# Nanobody design against an actinomycete EFG/EF2 domain protein

The target is a translation elongation factor EFG/EF2 domain-containing protein from Actinomycetes.

Target sequence: MTEPRRFPPHPIRGVHVLRVPRGNCAPYINVTLDFEPAPEGFVFEAVDGVLDDWEWPEDVPSFLNHLVAGIEEELRHEDYGVVVATRAVLRHARAHQVDSGEYSFMLGGKYAVQEALGRAFGLTRRERGLH

Starting nanobody, numbered sequentially rather than by an antibody scheme: EVQLVESGGGLVQPGGSLRLSCAASGRFFSNYYMGWFRQAPGQEREFVALITQDGSSTDYSDSAKGRFTISRDNAKNTVYLQMNSLKPEDTGVYFCAASFLRSLKAAYWGQGTQVTVSS

Co-folded model of the target and the binder:
């Protein structure tokens, strides 16, 4: 058994997940995250102003909570075998009244981690297995 | 999902002290900025104090500075407000807030605890 790799091994910035539905009930997702090394564990932060373009600020606590849950759950998936030592920073997010919600934000977090893992280690989505 | 429940309010004489607690349920407590706000009758809710996620930094309103201390215990998912040298103008409902943003926008809010400073 090899030693687990720490994620991220270096700063991975500007991870943009954009999904725009075209009438097929697919979720709208538009988030931009940075992933930075942390001493240990998982830390999340959002920049001020990330909400400036949002229409319904009262819904944001649960949307952001699900985004963070998606990030942490994906990072801790056993198939990747990484040591989570991660500071995630939300730089930008948008929501769409009809096509965004708790699930779309959770998927956004998971997709952002998958992209960042690919940049760091050449990994692809865990559901397709490891390369 | 996060729920915040404040406690520790009550009636106290001027010059007295109270310690408010805010118990948080749910995930990610150590990732939230935590704050206290208060609202007197007929007034808008006003900022009292803020503490960073790891407790390393705090910020206070001018009226709270030097008299109030915010602290947190991330192992117990609890934030505190120690209020000393209380004055009648400190009377109001005190609310706990939790947000991923330092501005405390898009926060979860508690239902509040009443503090009354009166002879």
């Amino acid at each position: 058994m090899t030693e687990p790799r720490r994620f991220p091994p270096h700063p991975i910035r500007g991870v943009h997940v954009l999904r725009v539905p075209r009438g097929n009930c697919a979720p709208y997702i538009n988030v931009t995250l940075d992933f930075e090394p942390a001493p240990e564990g998982f830390v999340f932060e959002a920049v001020d102003g990330v909400l400036d373009d949002w229409e319904w600020p009262e819904d944001v606590p649960s949307f952001l909570n699900h985004l963070v849950a998606g990030i942490e759950e994906e990072l801790r998936h056993e198939d990747y075998g990484v040591v989570v030592a991660t500071r995630a920073v939300l730089r930008h997010a948008r929501a769409h009244q009809v096509d965004s919600g708790e699930y779309s934000f959770m998927l956004g977090g998971k997709y952002a981690v998958q992209e960042a893992l690919g940049r760091a280690f050449g990994l692809t989505r865990r559901e397709r297995g490891l390369h | 999902e996060v729920q915040l429940v404040e406690s520790g309010g009550g009636l106290v004489q001027p010059g007295g002290s109270l310690r408010l607690s805010c118990a948080a349920s749910g995930r990610f407590f150590s990732n939230y900025y935590m704050g206290w706000f208060r609202q007197a009758p007929g007034q808008e809710r006003e900022f009292v104090a803020l503490i960073t996620q790891d407790g390393s930094s705090t910020d206070y309103s001018d009226s709270a500075k030097g008299r109030f201390t915010i602290s947190r215990d991330n192992a117990k998912n609890t934030v505190y407000l120690q209020m000393n040298s209380l004055k009648p103008e400190d009377t109001g409902v005190y609310f706990c807030a939790a947000s991923f943003l330092r501005s405390l926008k898009a926060a979860y809010w508690g239902q509040g605890t009443q503090v009354t400073v009166s002879s």

All structures and binding effects here are computational predictions, not experimental measurements.

## Q53Y

Gln53, in CDR2 of the nanobody, only grazes Phe44 and Glu45 on a target strand. With tyrosine in its place, predicted affinity is much lower, and the candidate has no reliable bound pose. The ring may be too bulky to sit beside the strand, though such faint original contacts do little to explain the size of the loss. Gln53 stays.

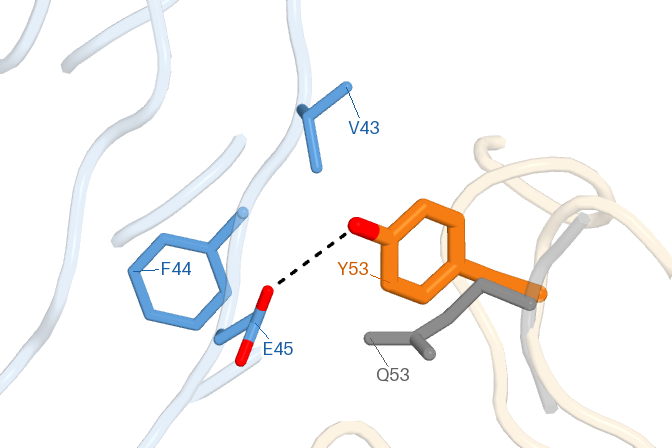
Q53Y beside target Val43, Phe44 and Glu45, with the old side chain gray, the new one orange and target residues blue. Dashes in these pictures mark polar contacts in a single prediction; a bond that most other predictions lack is treated as absent in the text.

## A106S

Ala106 in CDR3 rests against Val60 in a target helix. Mutation to serine is predicted to be beneficial, and this candidate becomes the working design.

Ser106 still lies against Val60, and the differences appear elsewhere. Nanobody Phe28 reaches target Glu72, Tyr33 hydrogen-bonds to target Glu45, and Phe100 pairs its backbone with that of target Ala46, while Leu101 leaves target Leu51. The gain may come from a small shift in how the loops settle.

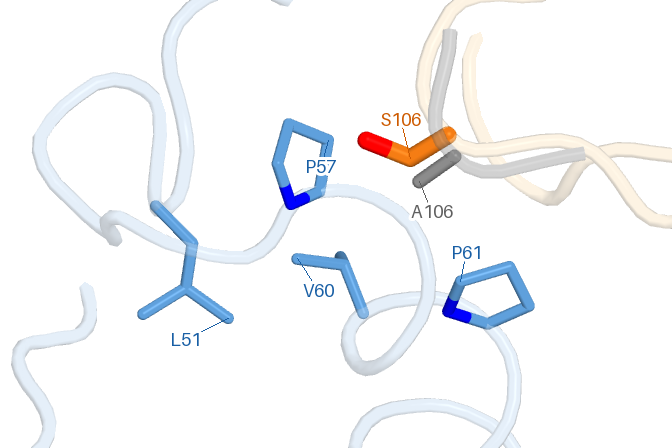
A106S with target Leu51, Pro57, Val60 and Pro61.

## L101S

In the working design, CDR3 residue Leu101 leans on target Ala46 and Val47, where the strand gives way to a loop. The modelled interaction gets stronger with serine, and the mutation is carried forward.

Ser101 trades that packing for a hydrogen bond to the Ala46 backbone. Either the new bond or the removal of a bulky side chain could account for the improvement.

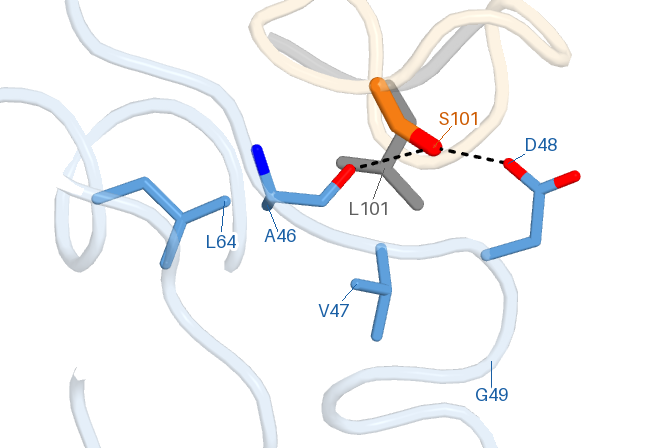
L101S with target Ala46, Val47, Asp48, Gly49 and Leu64.

## F28I and N31D

Both mutations are in CDR1. Phe28 covers Asn65, Val68 and Ala69 on a target helix, while Asn31 touches target Val43 and hydrogen-bonds to the Phe44 backbone. The candidate is expected to be a much weaker binder and is dropped.

No dependable pose emerges. Isoleucine lacks the broad face of a ring, and aspartate's charged side chain cannot donate a hydrogen bond as asparagine's can. Either change, or both, could be responsible.

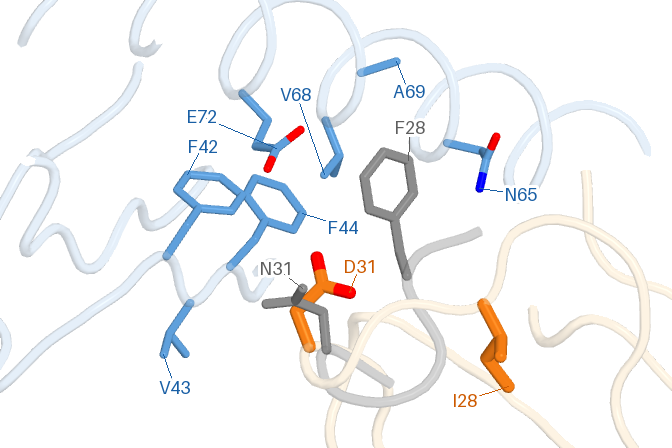
F28I and N31D overlaid on the earlier pose, with target Phe42 to Phe44, Asn65, Val68, Ala69 and Glu72.

## N31S

Here Asn31, with its contact to target Val43 and its bond to the Phe44 backbone, is replaced by serine. Predicted affinity is higher, so Ser31 joins the working design.

Serine keeps the hydrogen bond and now sits against Phe44 itself, and nanobody Ser106 adds a contact with target Pro61. A shorter, uncharged polar group plausibly lets CDR1 nestle closer to the strand.

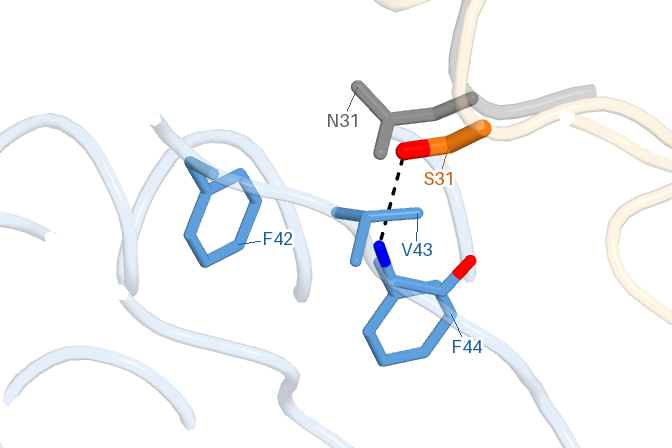
N31S with target Phe42, Val43 and Phe44.

## Y32F and Y108W

Tyr32 in CDR1 hydrogen-bonds to target Asn65. Tyr108 in CDR3 lies against target Pro61 and bonds to its backbone. Together, the mutations are predicted to be beneficial, and both are kept.

Phe32 has no persistent target contact, while Trp108 spans Pro61 and Asn65. The larger ring may cover enough of the helix to outweigh the two lost hydrogen bonds, but neither mutation is tested alone, so the credit belongs to the pair.

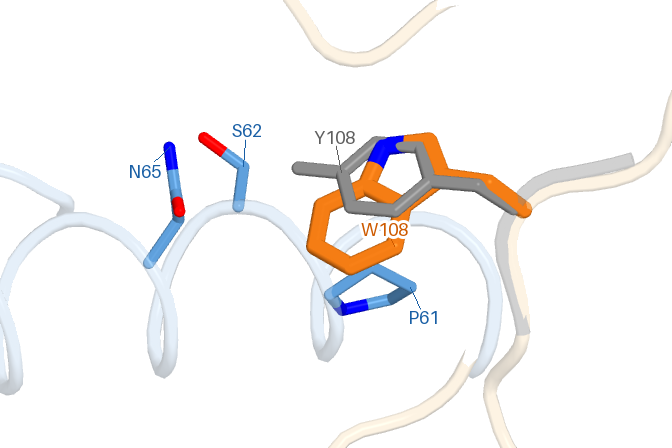
Y108W with target Pro61, Ser62 and Asn65.

## R27I

Arg27 in CDR1 forms salt bridges with Glu72 and Glu73 on the target helix. Substituting isoleucine makes the modelled interaction weaker, and the working design retains arginine.

Ile27 makes no lasting contact with the target. A shorter hydrocarbon side chain has nothing to offer two carboxylates, so the missing charge pairing is the likely cause.

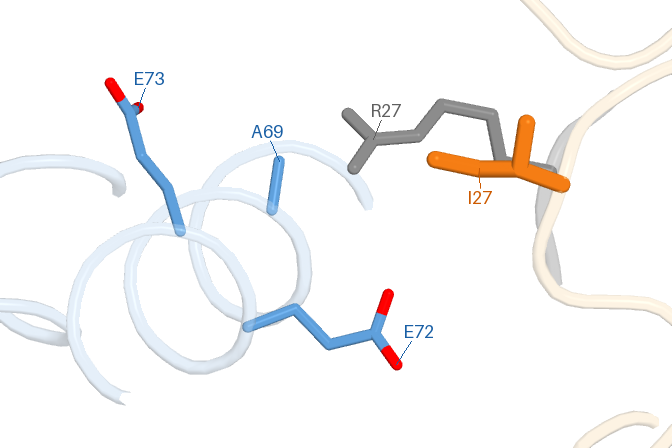
R27I with target Ala69, Glu72 and Glu73.

## F100I and W108Q

Phe100 in CDR3 sits between strand and helix, touching target Phe44, Leu64, Asn65 and Val68, with its backbone bonded to that of Ala46. Trp108 covers target Pro61 and Asn65. Predicted affinity is far lower for the double mutant, which is not kept.

The candidate cannot be placed on the target with confidence. Removing two aromatic rings probably strips away much of the nonpolar contact, although their separate shares are unknown.

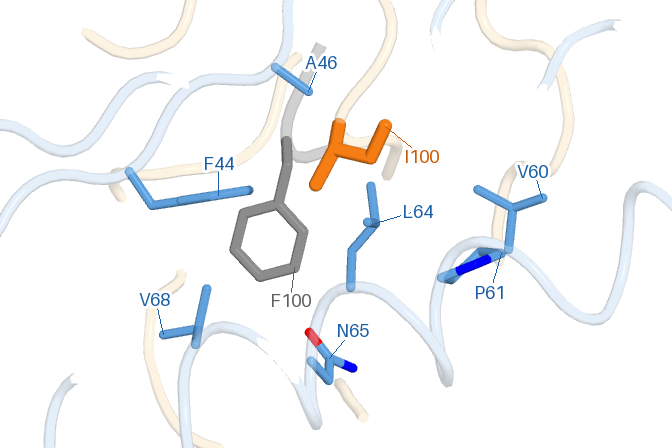
F100I with target Phe44, Ala46, Val60, Pro61, Leu64, Asn65 and Val68.

## F100V

This candidate changes only Phe100, the ring lodged among target Phe44, Leu64, Asn65 and Val68. Valine is predicted to be strongly deleterious, and the working design is unchanged.

No convincing complex forms in the model. Valine is hydrophobic but short and branched next to the backbone, so it probably cannot reach across the space that phenylalanine fills.

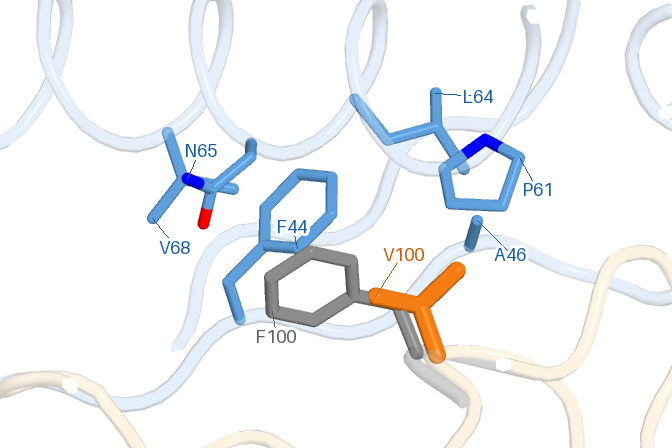
F100V overlaid on the earlier pose, with target Phe44, Ala46, Pro61, Leu64, Asn65 and Val68.

## S101A

Alanine removes the hydroxyl of Ser101, which hydrogen-bonds to the backbone of target Ala46. The mutation is predicted to be roughly neutral, and serine remains.

Ala101 just brushes target Ala46 and Asp48. Since the hydrogen bond can go at little cost, the earlier gain from L101S probably owes more to small size than to polarity.

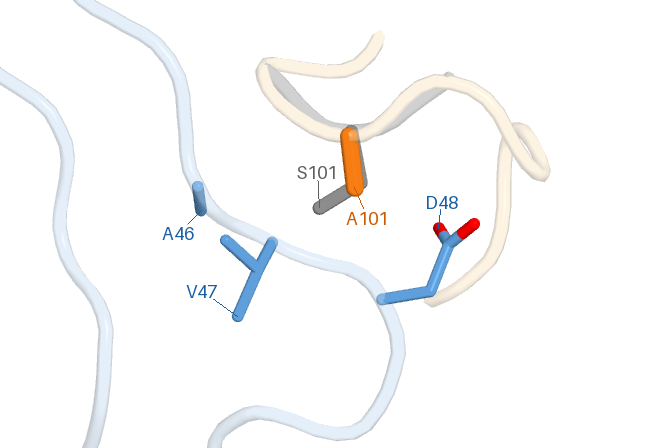
S101A with target Ala46, Val47 and Asp48.

## R27L and F100L

Leucine replaces both Arg27, the partner of target Glu72 and Glu73, and Phe100, which contacts target Phe44, Leu64, Asn65 and Val68. The modelled interaction gets much weaker, and neither mutation is adopted.

The pose is too uncertain to read contacts from. Losing the charge at 27 and the ring at 100 may both contribute, as the single mutations at those sites suggest, so this does not show how Leu100 would fare alone.

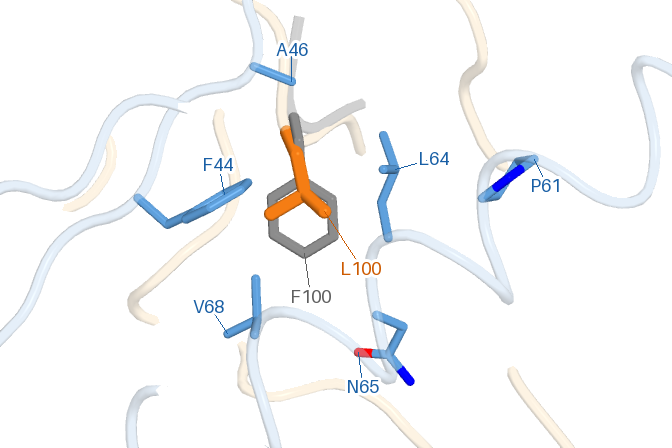
F100L with target Phe44, Ala46, Pro61, Leu64, Asn65 and Val68.

## S101L

Ser101, bonded to the target's Ala46 backbone, reverts to the starting leucine. This candidate is expected to be a far weaker binder than the working design, which keeps serine.

Leu101 does contact Ala46, but nanobody Tyr33 no longer packs against target Glu45, and Gln53 loses a hydrogen bond it has by now formed to the target's Phe44 backbone. The bulkier side chain seems to push neighboring loops off the strand, consistent with alanine being tolerated.

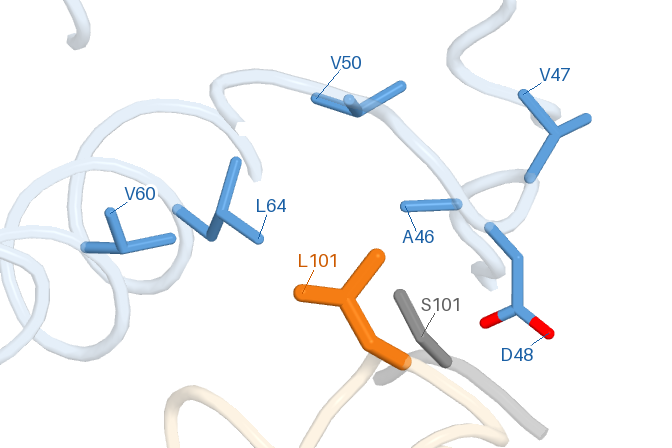
S101L with target Ala46, Val47, Asp48, Val50, Val60 and Leu64.

## S101G and R102H

These adjacent CDR3 mutations remove Ser101, with its bond to target Ala46, and Arg102, which only skims Asp48 in the target loop. The pair is predicted to be highly deleterious and is set aside.

Gly101 hardly meets Asp48, whereas His102 packs against it and hydrogen-bonds through both backbone and side chain. However, the salt bridges from nanobody Arg27 to target Glu73 and from Lys105 to target Asp52 disappear. Glycine may loosen CDR3, or losing arginine may reduce attraction to this acidic surface; the two effects cannot be separated.

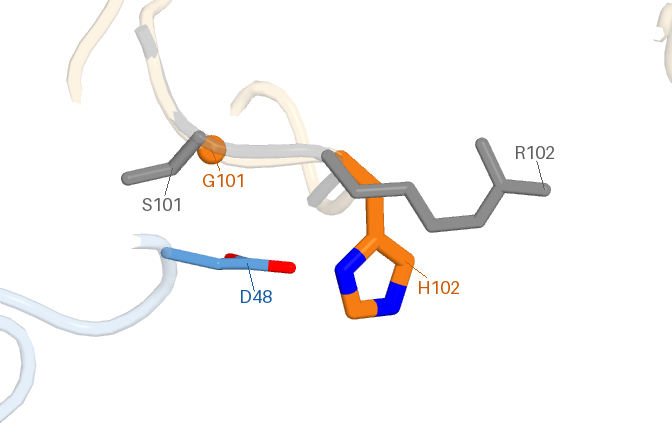
S101G and R102H near target Asp48, with the earlier nanobody overlaid on the new pose.

## S103N

Ser103 in CDR3 hydrogen-bonds to target Asp48 through both its backbone and its side chain. With asparagine, predicted affinity is essentially unchanged, and Ser103 is retained.

Asn103 keeps the backbone bond but replaces the side-chain bond with packing. Nanobody Arg102 gains a backbone bond to Asp48, while Tyr33 loses its packing against target Glu45. These gains and losses appear to cancel.

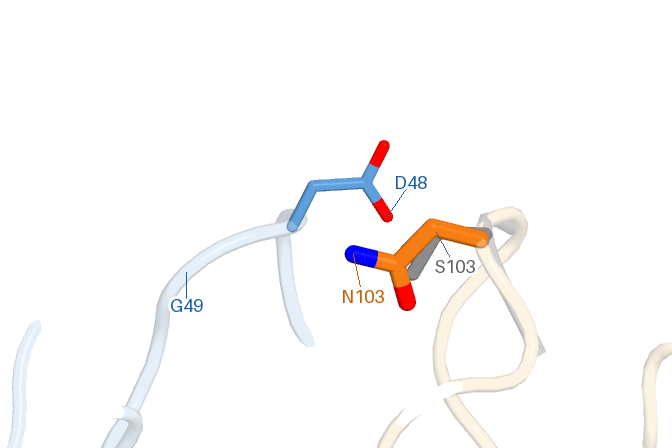
S103N with target Asp48 and Gly49.

## F100E

Glutamate takes the place of Phe100 among target Phe44, Leu64, Asn65 and Val68. The modelled interaction becomes far weaker, and phenylalanine stays.

The candidate yields no trustworthy pose. Besides removing the ring, the mutation would bury a negative charge in a largely nonpolar site, which is likely to be costly.

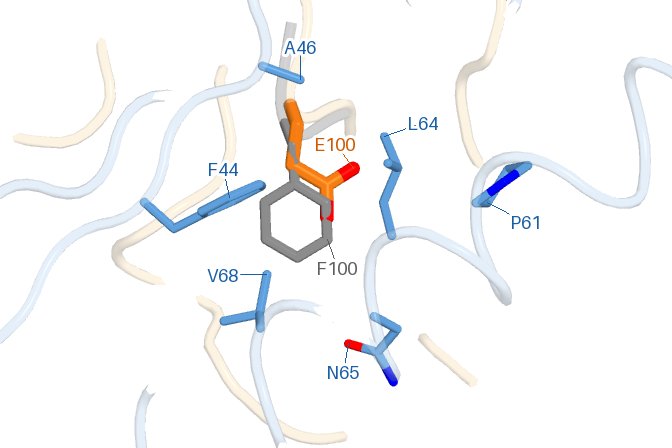
F100E overlaid on the earlier pose, with target Phe44, Ala46, Pro61, Leu64, Asn65 and Val68.

## Final design

The best design overall carries N31S, Y32F, L101S, A106S and Y108W. Its modelled interface is confident, and its predicted affinity is much higher than that of the starting nanobody.

Final sequence: EVQLVESGGGLVQPGGSLRLSCAASGRFFSSFYMGWFRQAPGQEREFVALITQDGSSTDYSDSAKGRFTISRDNAKNTVYLQMNSLKPEDTGVYFCAASFSRSLKSAWWGQGTQVTVSS

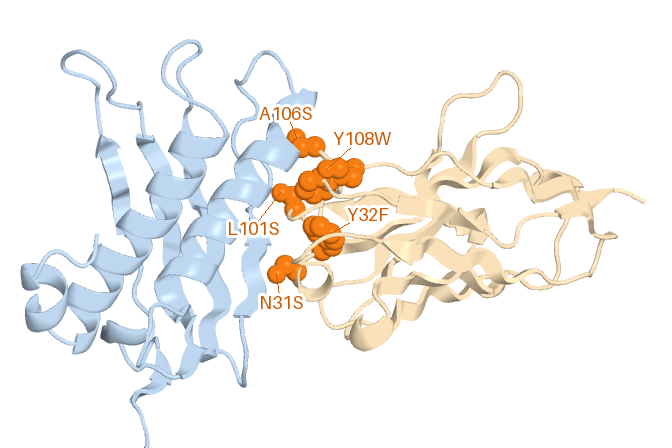
The final complex, with the target pale blue, the nanobody pale orange and side chains that differ from the start as orange spheres.

## What the target wants from a binder

The predictions favor aromatic rings against the target's helical face. Nanobody Phe100 fills the site formed by target Phe44, Leu64, Asn65 and Val68, and every candidate lacking it loses its pose, though no other aromatic is tried. Phe28 covers target Val68, Ala69 and Glu72, and Trp108 covers Pro61 and Asn65; both are changed only alongside other mutations, so their individual roles are less certain.

Along the target's strand from Phe44 to Ala46, the models prefer compact side chains: serine at nanobody position 31, and serine or alanine at 101, with Tyr33 and Gln53 supplying further hydrogen bonds. Serine is also favored at 106, beside target Val60 and Pro61, and either serine or asparagine suits 103, facing Asp48. Positive charges meet the acidic flanks, with Arg27 pairing with target Glu72 and Glu73, and Lys105 with Asp52.

The predictions argue against valine or glutamate at nanobody position 100, leucine at 101, tyrosine at 53 and a nonpolar replacement for Arg27. They also disfavor Gly101 combined with His102, where new local contacts come with the loss of salt bridges elsewhere.